The site on this S-protein homolog from Solanoideae posed a mixed chemical problem. Hydrophobic and aromatic side chains lay beside acidic ones and exposed backbone, so an antibody Fv had to cover greasy surface without stranding polar groups away from water. Nothing here rests on binding measurements; every structure and outcome was computed.

The target sequence was: MTNASFWNPAITETFISAISQSTPLLDVHCQSRDDDLGVRTLKPGDKFDFSFHRNFLGTTHFYCNFTWGANTTTFDVYYKHESPCKYTGVIATDLYCTWLIEDYAIYLARTHTPSPQDFVFAYTWV

The starting Fv was: VH: EVTLKESGPALVKPTQTLTLTCTFSGFSLSTDDVDVGWIRQPPGKALEWLANIRSSDFKYYNPSLKNRLTISKDTSKNQVVLTMTNMDPVDTATYYCARIRGLSFDVWGQGTMVTVSS VL: DIQMTQSPSSLSASVGDRVTITCLASEDISKMLAWYQQKPGKAPKLLIYAADKLQSGVPSRFSGSGSGTDYTLTISSLQPEDFATYYCQQSYNILWTFGGGTKVEIK

The two are predicted to dock like this:
Amino acid sequence: MTNASFWNPAITETFISAISQSTPLLDVHCQSRDDDLGVRTLKPGDKFDFSFHRNFLGTTHFYCNFTWGANTTTFDVYYKHESPCKYTGVIATDLYCTWLIEDYAIYLARTHTPSPQDFVFAYTWV
Amino acid sequence: EVTLKESGPALVKPTQTLTLTCTFSGFSLSTDDVDVGWIRQPPGKALEWLANIRSSDFKYYNPSLKNRLTISKDTSKNQVVLTMTNMDPVDTATYYCARIRGLSFDVWGQGTMVTVSS
Amino acid sequence: DIQMTQSPSSLSASVGDRVTITCLASEDISKMLAWYQQKPGKAPKLLIYAADKLQSGVPSRFSGSGSGTDYTLTISSLQPEDFATYYCQQSYNILWTFGGGTKVEIK
């Protein structure tokens, strides 16, 4: 049996809460057209992940809503056109997108085992 | 009024470990949405970021210092502590602690001069 | 990591002059930039955050501008108390960096 990641690499999304202990917990709600992953509530230091493969038509699109107290934001965590988490060249290896959610900003690292230097600003709260 | 004050030794011998304490008042890491960081400045030279500690206890370090740094907090004492190992004469500098609000250092301590010599 | 290059390294100007200080980032930092003023023997003071937002209590003669990699601090009418060194700092990467500083001397 051919491994799907060899011919259609896996994409892994990871969300790490770094929200202040003095604030309400972080809710993460991820979905696509076909899948609703439900609301995940994260304490500071907790993480949540999921993995998927691109569909045959290349239309795979995941977006997530992030909420803590009155703060909210919604953005694409995978989309081939308008997400910082996308393939930028030849699709040959698994894609890793790790989102670090902090009080002032949300950061992205696109590496298998991210270190602090891999995180760059991606989005802010509304 | 928000204040921060650095304390620690003024003179350290090469290879010794430096421990600096930042004592602050007018805000709380447990109830306010602020953090604390450390910055140093060698005499006549530019500012160099050392480390930040978040209220969530996430910690970030200047990678050029090769794991010589450890930052911790004691929220009940309104203190943040920086430890720097294997001190060298090039580490002679004024060391500042500062409050982080948003993505910048909005209030600074007065600084403490640390000299490293034999 | 992200390198911040300030220019000029020093300048001399007269009271009343318009002074412009430049900070160049090694990559697009999306306005995640702050400016600090440091007078001799004193701790730095925050002037500008988010590239163009004035910190409370800072005189309106100070302003910031820029986008992408190129950022500018402007003093519209230099005053004697503006004799200081100015630093930019990026927060686009979670590991922060400062520029090398610009020393402003009053003639």
């Amino acid at each position: 049996m051919t491994n799907a990641s060899f011919w259609n690499p896996a994409i892994t999304e990871t969300f790490i809460s770094a929200i202040s202990q003095s604030t309400p917990l972080l809710d993460v709600h991820c979905q696509s057209r076909d899948d609703d992953l439900g609301v995940r509530t994260l304490k500071p230091g907790d993480k949540f992940d999921f993995s998927f493969h691109r569909n045959f038509l290349g239309t795979t699109h995941f977006y997530c809503n992030f909420t803590w107290g009155a703060n909210t934001t919604t953005f694409d965590v995978y989309y081939k056109h308008e997400s910082p988490c996308k393939y930028t060249g030849v699709i040959a290896t698994d894609l890793y997108c790790t989102w670090l959610i902090e009080d002032y900003a949300i950061y992205l690292a696109r590496t298998h085992t991210p270190s602090p230097q891999d995180f760059v600003f991606a989005y802010t709260w509304v | 009024e928000v204040t921060l004050k650095e304390s620690g030794p003024a003179l350290v011998k090469p290879t010794q470990t430096l421990t600096l304490t930042c004592t602050f008042s007018g805000f709380s890491l447990s109830t306010d949405d602020v953090d604390v960081g450390w910055i140093r400045q060698p005499p006549g030279k530019a500012l160099e970021w050392l480390a930040n500690i978040r209220s969530s206890d996430f910690k970030y370090y200047n990678p050029s210092l090769k794991n010589r740094l450890t930052i911790s907090k004691d929220t009940s004492k309104n203190q943040v502590v920086l430890t720097m190992t294997n001190m060298d004469p090039v580490d002679t500098a004024t060391y500042y602690c500062a409050r982080i609000r948003g993505l910048s250092f909005d209030v600074w301590g007065q600084g403490t001069m640390v000299t490293v010599s034999s | 990591d992200i390198q911040m290059t300030q220019s000029p390294s020093s300048l001399s100007a007269s009271v009343g002059d318009r002074v412009t200080i430049t900070c160049l980032a090694s990559e697009d930092i999306s306005k995640m930039l702050a400016w600090y003023q440091q007078k001799p023997g004193k701790a730095p003071k925050l002037l500008i955050y988010a590239a163009d937002k004035l910190q409370s209590g800072v005189p309106s003669r100070f302003s910031g501008s820029g986008s992408g990699t190129d950022y500018t601090l402007t003093i519209s009418s230099l005053q004697p108390e503006d004799f200081a060194t100015y630093y930019c700092q990026q927060s686009y990467n979670i590991l922060w960096t400062f520029g090398g500083g610009t020393k402003v001397e009053i003639k």

Numbering runs sequentially along each chain and follows no antibody scheme. Binder residues are marked VH or VL, and all others belong to the target. Each variant was compared with the template, the best design up to that point.

The first replacement, VH S55G in CDR-H2, removed a serine that hydrogen-bonded to target S20. Its predicted consequence was improved binding, and the variant became the template. The glycine only grazed target A18 and S20, so new contacts did not explain the gain. Perhaps the loop benefited from extra room, or from backbone angles that glycine adopts easily.

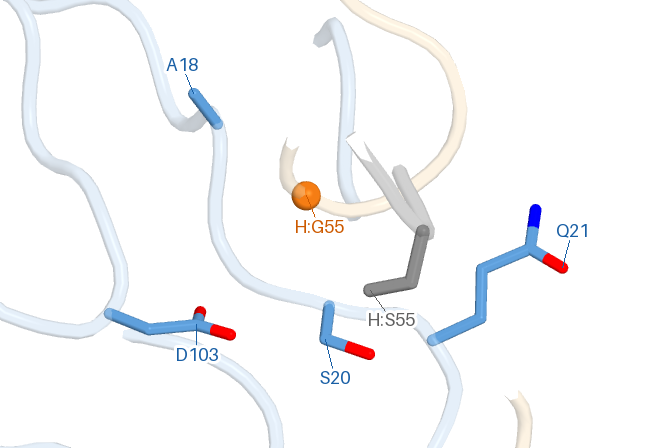
VH S55G is shown with the old side chain in gray, the new residue in orange, and target A18, S20, Q21 and D103 in blue. Each close-up shows one of several predicted models, with close polar atoms joined by dashes; the text counts only contacts that most of the models share.

VH F58Y added a hydroxyl to a CDR-H2 ring that rested against target I16, A18 and G45. In the model, this appeared to leave the Fv far worse at binding, and the phenylalanine stayed. The variant could not be placed reliably on the target. A plausible reason is that the hydroxyl had to shed water in a hydrophobic patch with no room or partner for it.

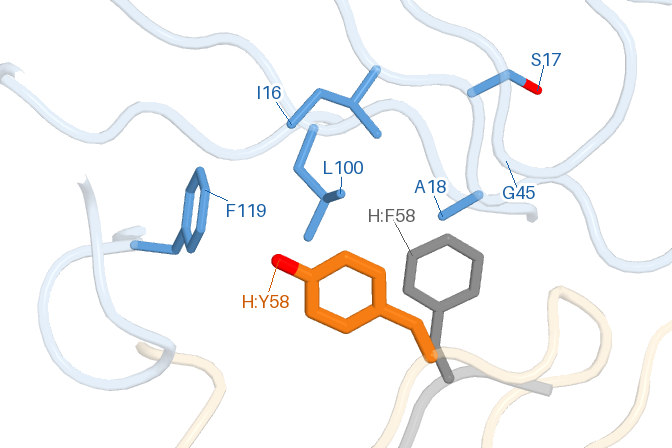
VH F58Y is shown with target I16, S17, A18, G45, L100 and F119.

VH S56F replaced a CDR-H2 serine that only brushed target A18, I19, S20 and P44. According to the prediction, this variant bound better than the template, and it took over that role. The ring lay against target Q21 and P44. Elsewhere, VH R54 gained a hydrogen bond to target Y107, and VH D33 no longer sat near the like charge of target D103. Either the added packing or these shifts may have helped.

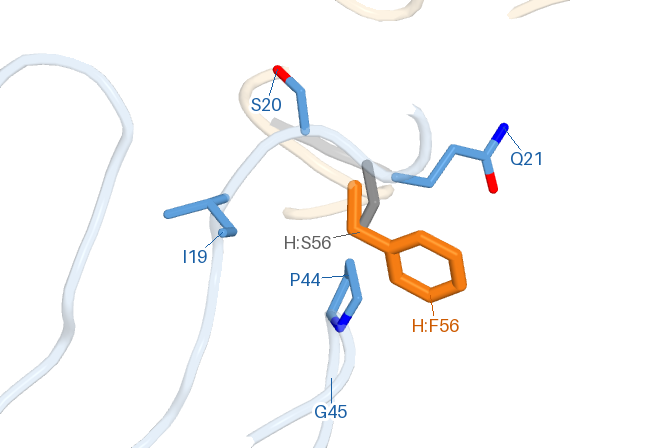
VH S56F is shown with target I19, S20, Q21, P44 and G45.

The next variant combined VH F58Y, VH I100E and VL Y92V. VH F58 had touched target I16, A18 and L100, while VH I100 in CDR-H3 had no lasting target contact. VL Y92 in CDR-L3 had covered target V120 and F121, with a main-chain hydrogen bond to the latter. Computed binding worsened greatly, and none of the replacements was kept. No dependable pose emerged. The tyrosine at VH 58 had already been costly alone, so the other two replacements could not be judged.

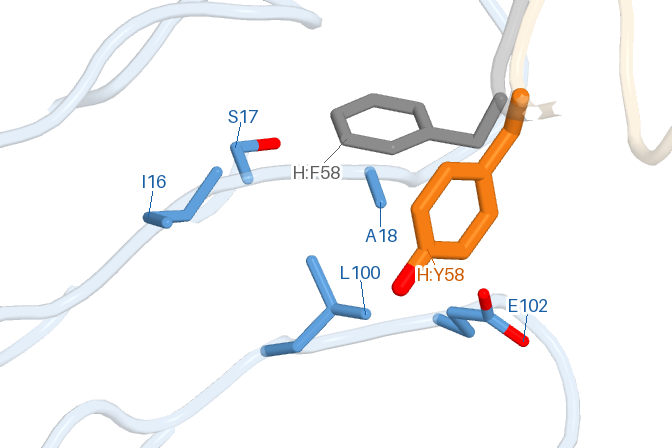
VH F58Y, with the variant laid onto the template's pose, is shown with target I16, S17, A18, L100 and E102.

VH F56T exchanged the ring lying against target Q21 and P44 for a small, branched alcohol. The modelled Fv appeared far worse at binding, and the template stood. The threonine hydrogen-bonded to the backbone of target I19, and further bonds linked VH D33 to target Q21 and VL N93 to the backbone of target F119. However, VH F58 lost its packing against target I16 and L100, and VH R54 its bond to target Y107. Branching close to the backbone may have shifted the loop, at a cost that the new hydrogen bonds did not repay.

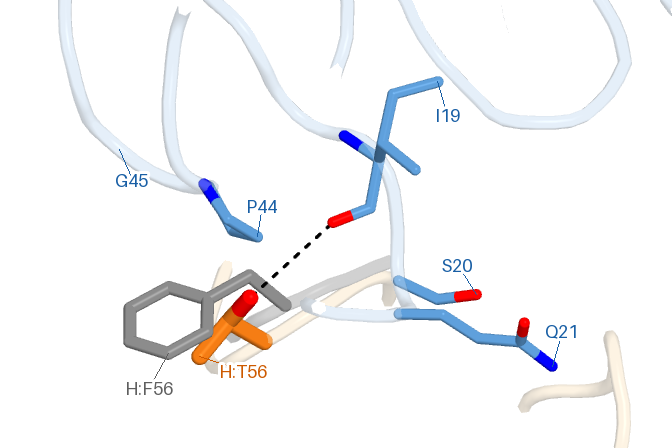
VH F56T is shown with target I19, S20, Q21, P44 and G45.

VH G55S returned serine to the place where glycine skimmed target A18, I19 and S20. The variant was predicted to bind far worse than the template and was dropped. Its placement was too uncertain to yield contacts, but the direction agreed with the earlier comparison of these two residues.

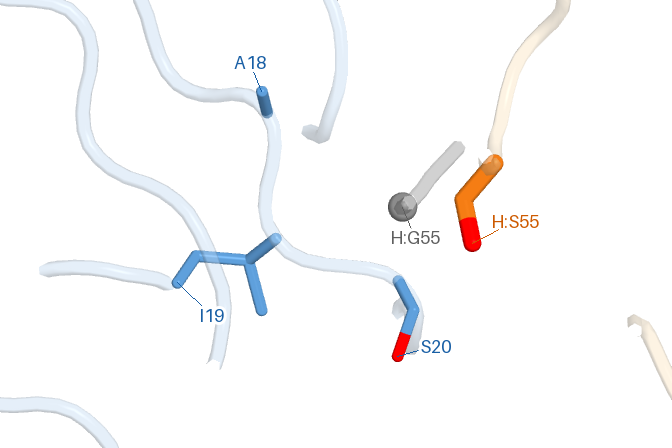
VH G55S is shown with target A18, I19 and S20.

VH G55A added just a methyl group to that same glycine beside target A18, I19 and S20. Predicted binding fell sharply, so glycine remained. Again there was no trustworthy pose. Since alanine lacks a hydroxyl, the trouble it shared with serine was probably the beta carbon, which takes up space and restricts the backbone.

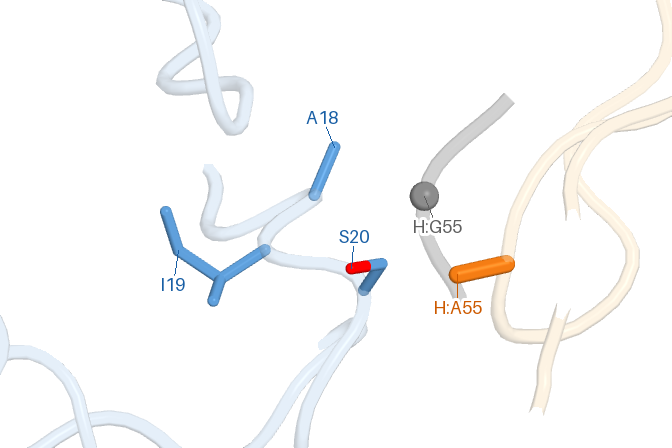
VH G55A is shown with target A18, I19 and S20.

VH D32S, VH D35G and VH F56S came together. In CDR-H1, VH D32 had touched target S22 and VH D35 had sat near the like-charged target D103; VH F56 had met target Q21 and P44. In the model, the combination appeared to leave the Fv better at binding, and it became the template. VH S32 settled against target W68 and D103, while VH G35 made no persistent contact. VH S56 touched target A18 and S20 and hydrogen-bonded to the A18 backbone. VH R54 gained packing against target Y104 but lost its bond to Y107, and VL I94 lost contact with target P116.

Removing two negative charges from a loop facing an acidic residue plausibly eased repulsion, although no single replacement could be credited. The result also suggested that a ring at VH 56 was dispensable in this setting.

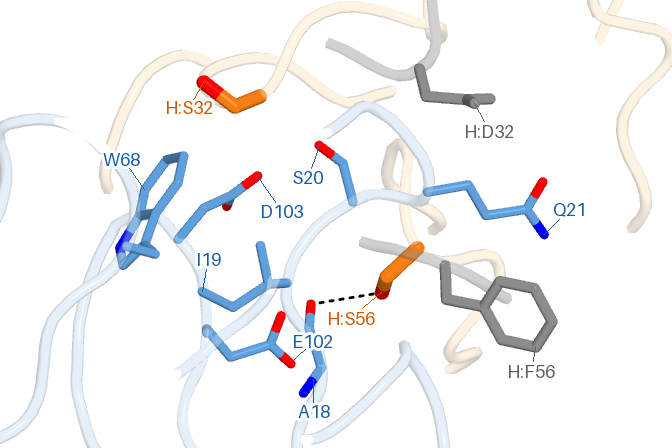
VH F56S and VH D32S are shown with target A18, I19, S20, Q21, W68, E102 and D103.

VH F58M put a flexible hydrophobic chain in place of the ring that contacted target I16, A18, G45 and L100. According to the prediction, it bound worse than the template, which was retained. Methionine reached only target A18 and L100, although VL I94 regained target P116. Hydrophobicity alone apparently could not match the coverage of a flat ring.

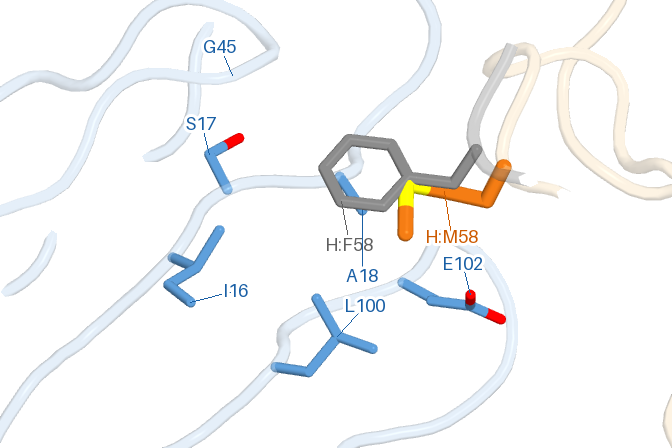
VH F58M is shown with target I16, S17, A18, G45, L100 and E102.

VH F58K replaced the same ring, on the same patch, with a charged side chain. The computed consequence was much weaker binding, and the variant was set aside. Lysine kept only the contact with target A18. It probably both covered less of the patch and brought a charge into nonpolar surroundings.

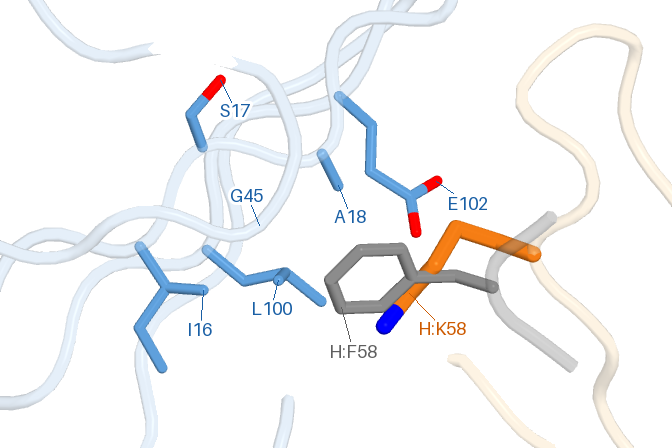
VH F58K is shown with target I16, S17, A18, G45, L100 and E102.

VH T31V swapped a hydroxyl for a methyl at a CDR-H1 position with no stable target contact. The modelled Fv appeared worse at binding, so threonine stayed. Valine made no stable contact either, and the interface offered no explanation.

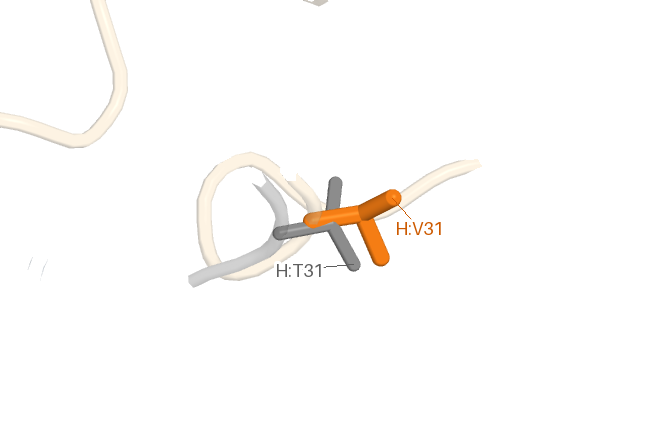
VH T31V is shown with no target residue close enough to draw.

VH L103I altered the CDR-H3 leucine that leaned on target Y104 and F121. The prediction put its binding below the template's, and it was not carried forward. Isoleucine retained target Y104 but lost F121. The two side chains are isomers, so the position of the branch likely determined whether both rings could be reached.

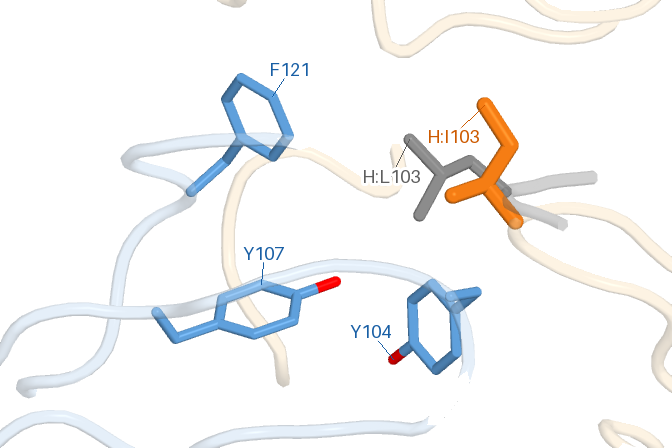
VH L103I is shown with target Y104, Y107 and F121.

VH R54Q shortened and neutralized a CDR-H2 arginine that lay against target Y104 and hydrogen-bonded to it. Predicted binding worsened, and arginine was kept. Glutamine made only glancing contact with target E102. VH L103 traded target F121 for A105, while VH F58 picked up target S17 and VL I94 target P116. These additions apparently did not make up for losing the hold on Y104, or a positive charge near acidic residues.

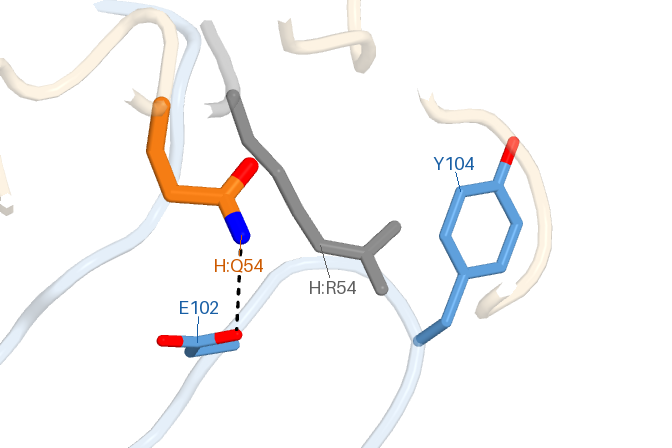
VH R54Q is shown with target E102 and Y104.

Another variant joined VH D33K, VH S56R and VL Y92N. VH D33 had scarcely reached target D103. VH S56 had touched target A18 and S20 and bonded to the A18 backbone, and VL Y92 had covered target V120 and F121 while pairing with the F121 main chain. In the model, the trio appeared to leave the Fv far worse at binding, and the template was unchanged. No reliable pose was found. Crowding by arginine or loss of the tyrosine ring could have contributed, but the effects could not be separated.

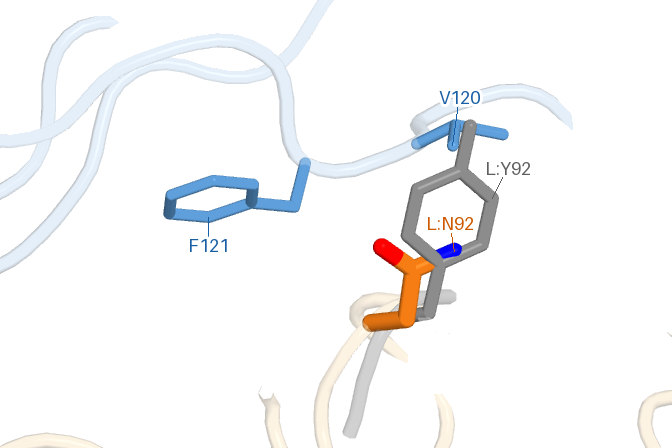
VL Y92N is shown with target V120 and F121.

The best design overall therefore differed from the start by VH D32S, VH D35G and VH S55G, with VH 56 back at serine. It was predicted to bind far better than the start, with moderate confidence in its modelled interface.

Its sequence was: VH: EVTLKESGPALVKPTQTLTLTCTFSGFSLSTSDVGVGWIRQPPGKALEWLANIRGSDFKYYNPSLKNRLTISKDTSKNQVVLTMTNMDPVDTATYYCARIRGLSFDVWGQGTMVTVSS VL: DIQMTQSPSSLSASVGDRVTITCLASEDISKMLAWYQQKPGKAPKLLIYAADKLQSGVPSRFSGSGSGTDYTLTISSLQPEDFATYYCQQSYNILWTFGGGTKVEIK

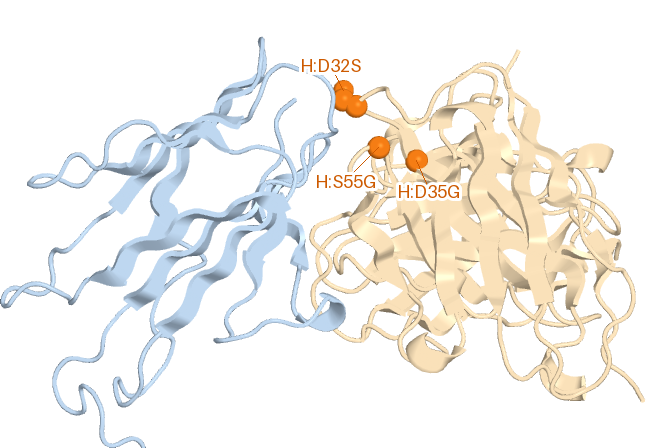
The whole final complex is shown with the target in pale blue, the binder in pale orange, and side chains that differ from the start as orange spheres.

For this target, the predictions favored phenylalanine at VH 58 over the I16, A18 and L100 patch, glycine at VH 55, arginine at VH 54 against Y104, and leucine at VH 103 spanning Y104 and F121. Small neutral residues at VH 32 and VH 35 were favored as part of a combined change, and VH 56 accommodated phenylalanine or serine depending on its neighbors. The interface also rested on VH Y60 bonding to target E102, VL M32 meeting target F121, and VL Y92 through VL L95 lying along target P116 to F121, though none of these was varied alone. The predictions argued against a hydroxyl, a charge or a flexible chain at VH 58, even a small side chain at VH 55, beta-branching at VH 56 or VH 103, glutamine at VH 54, and valine at VH 31.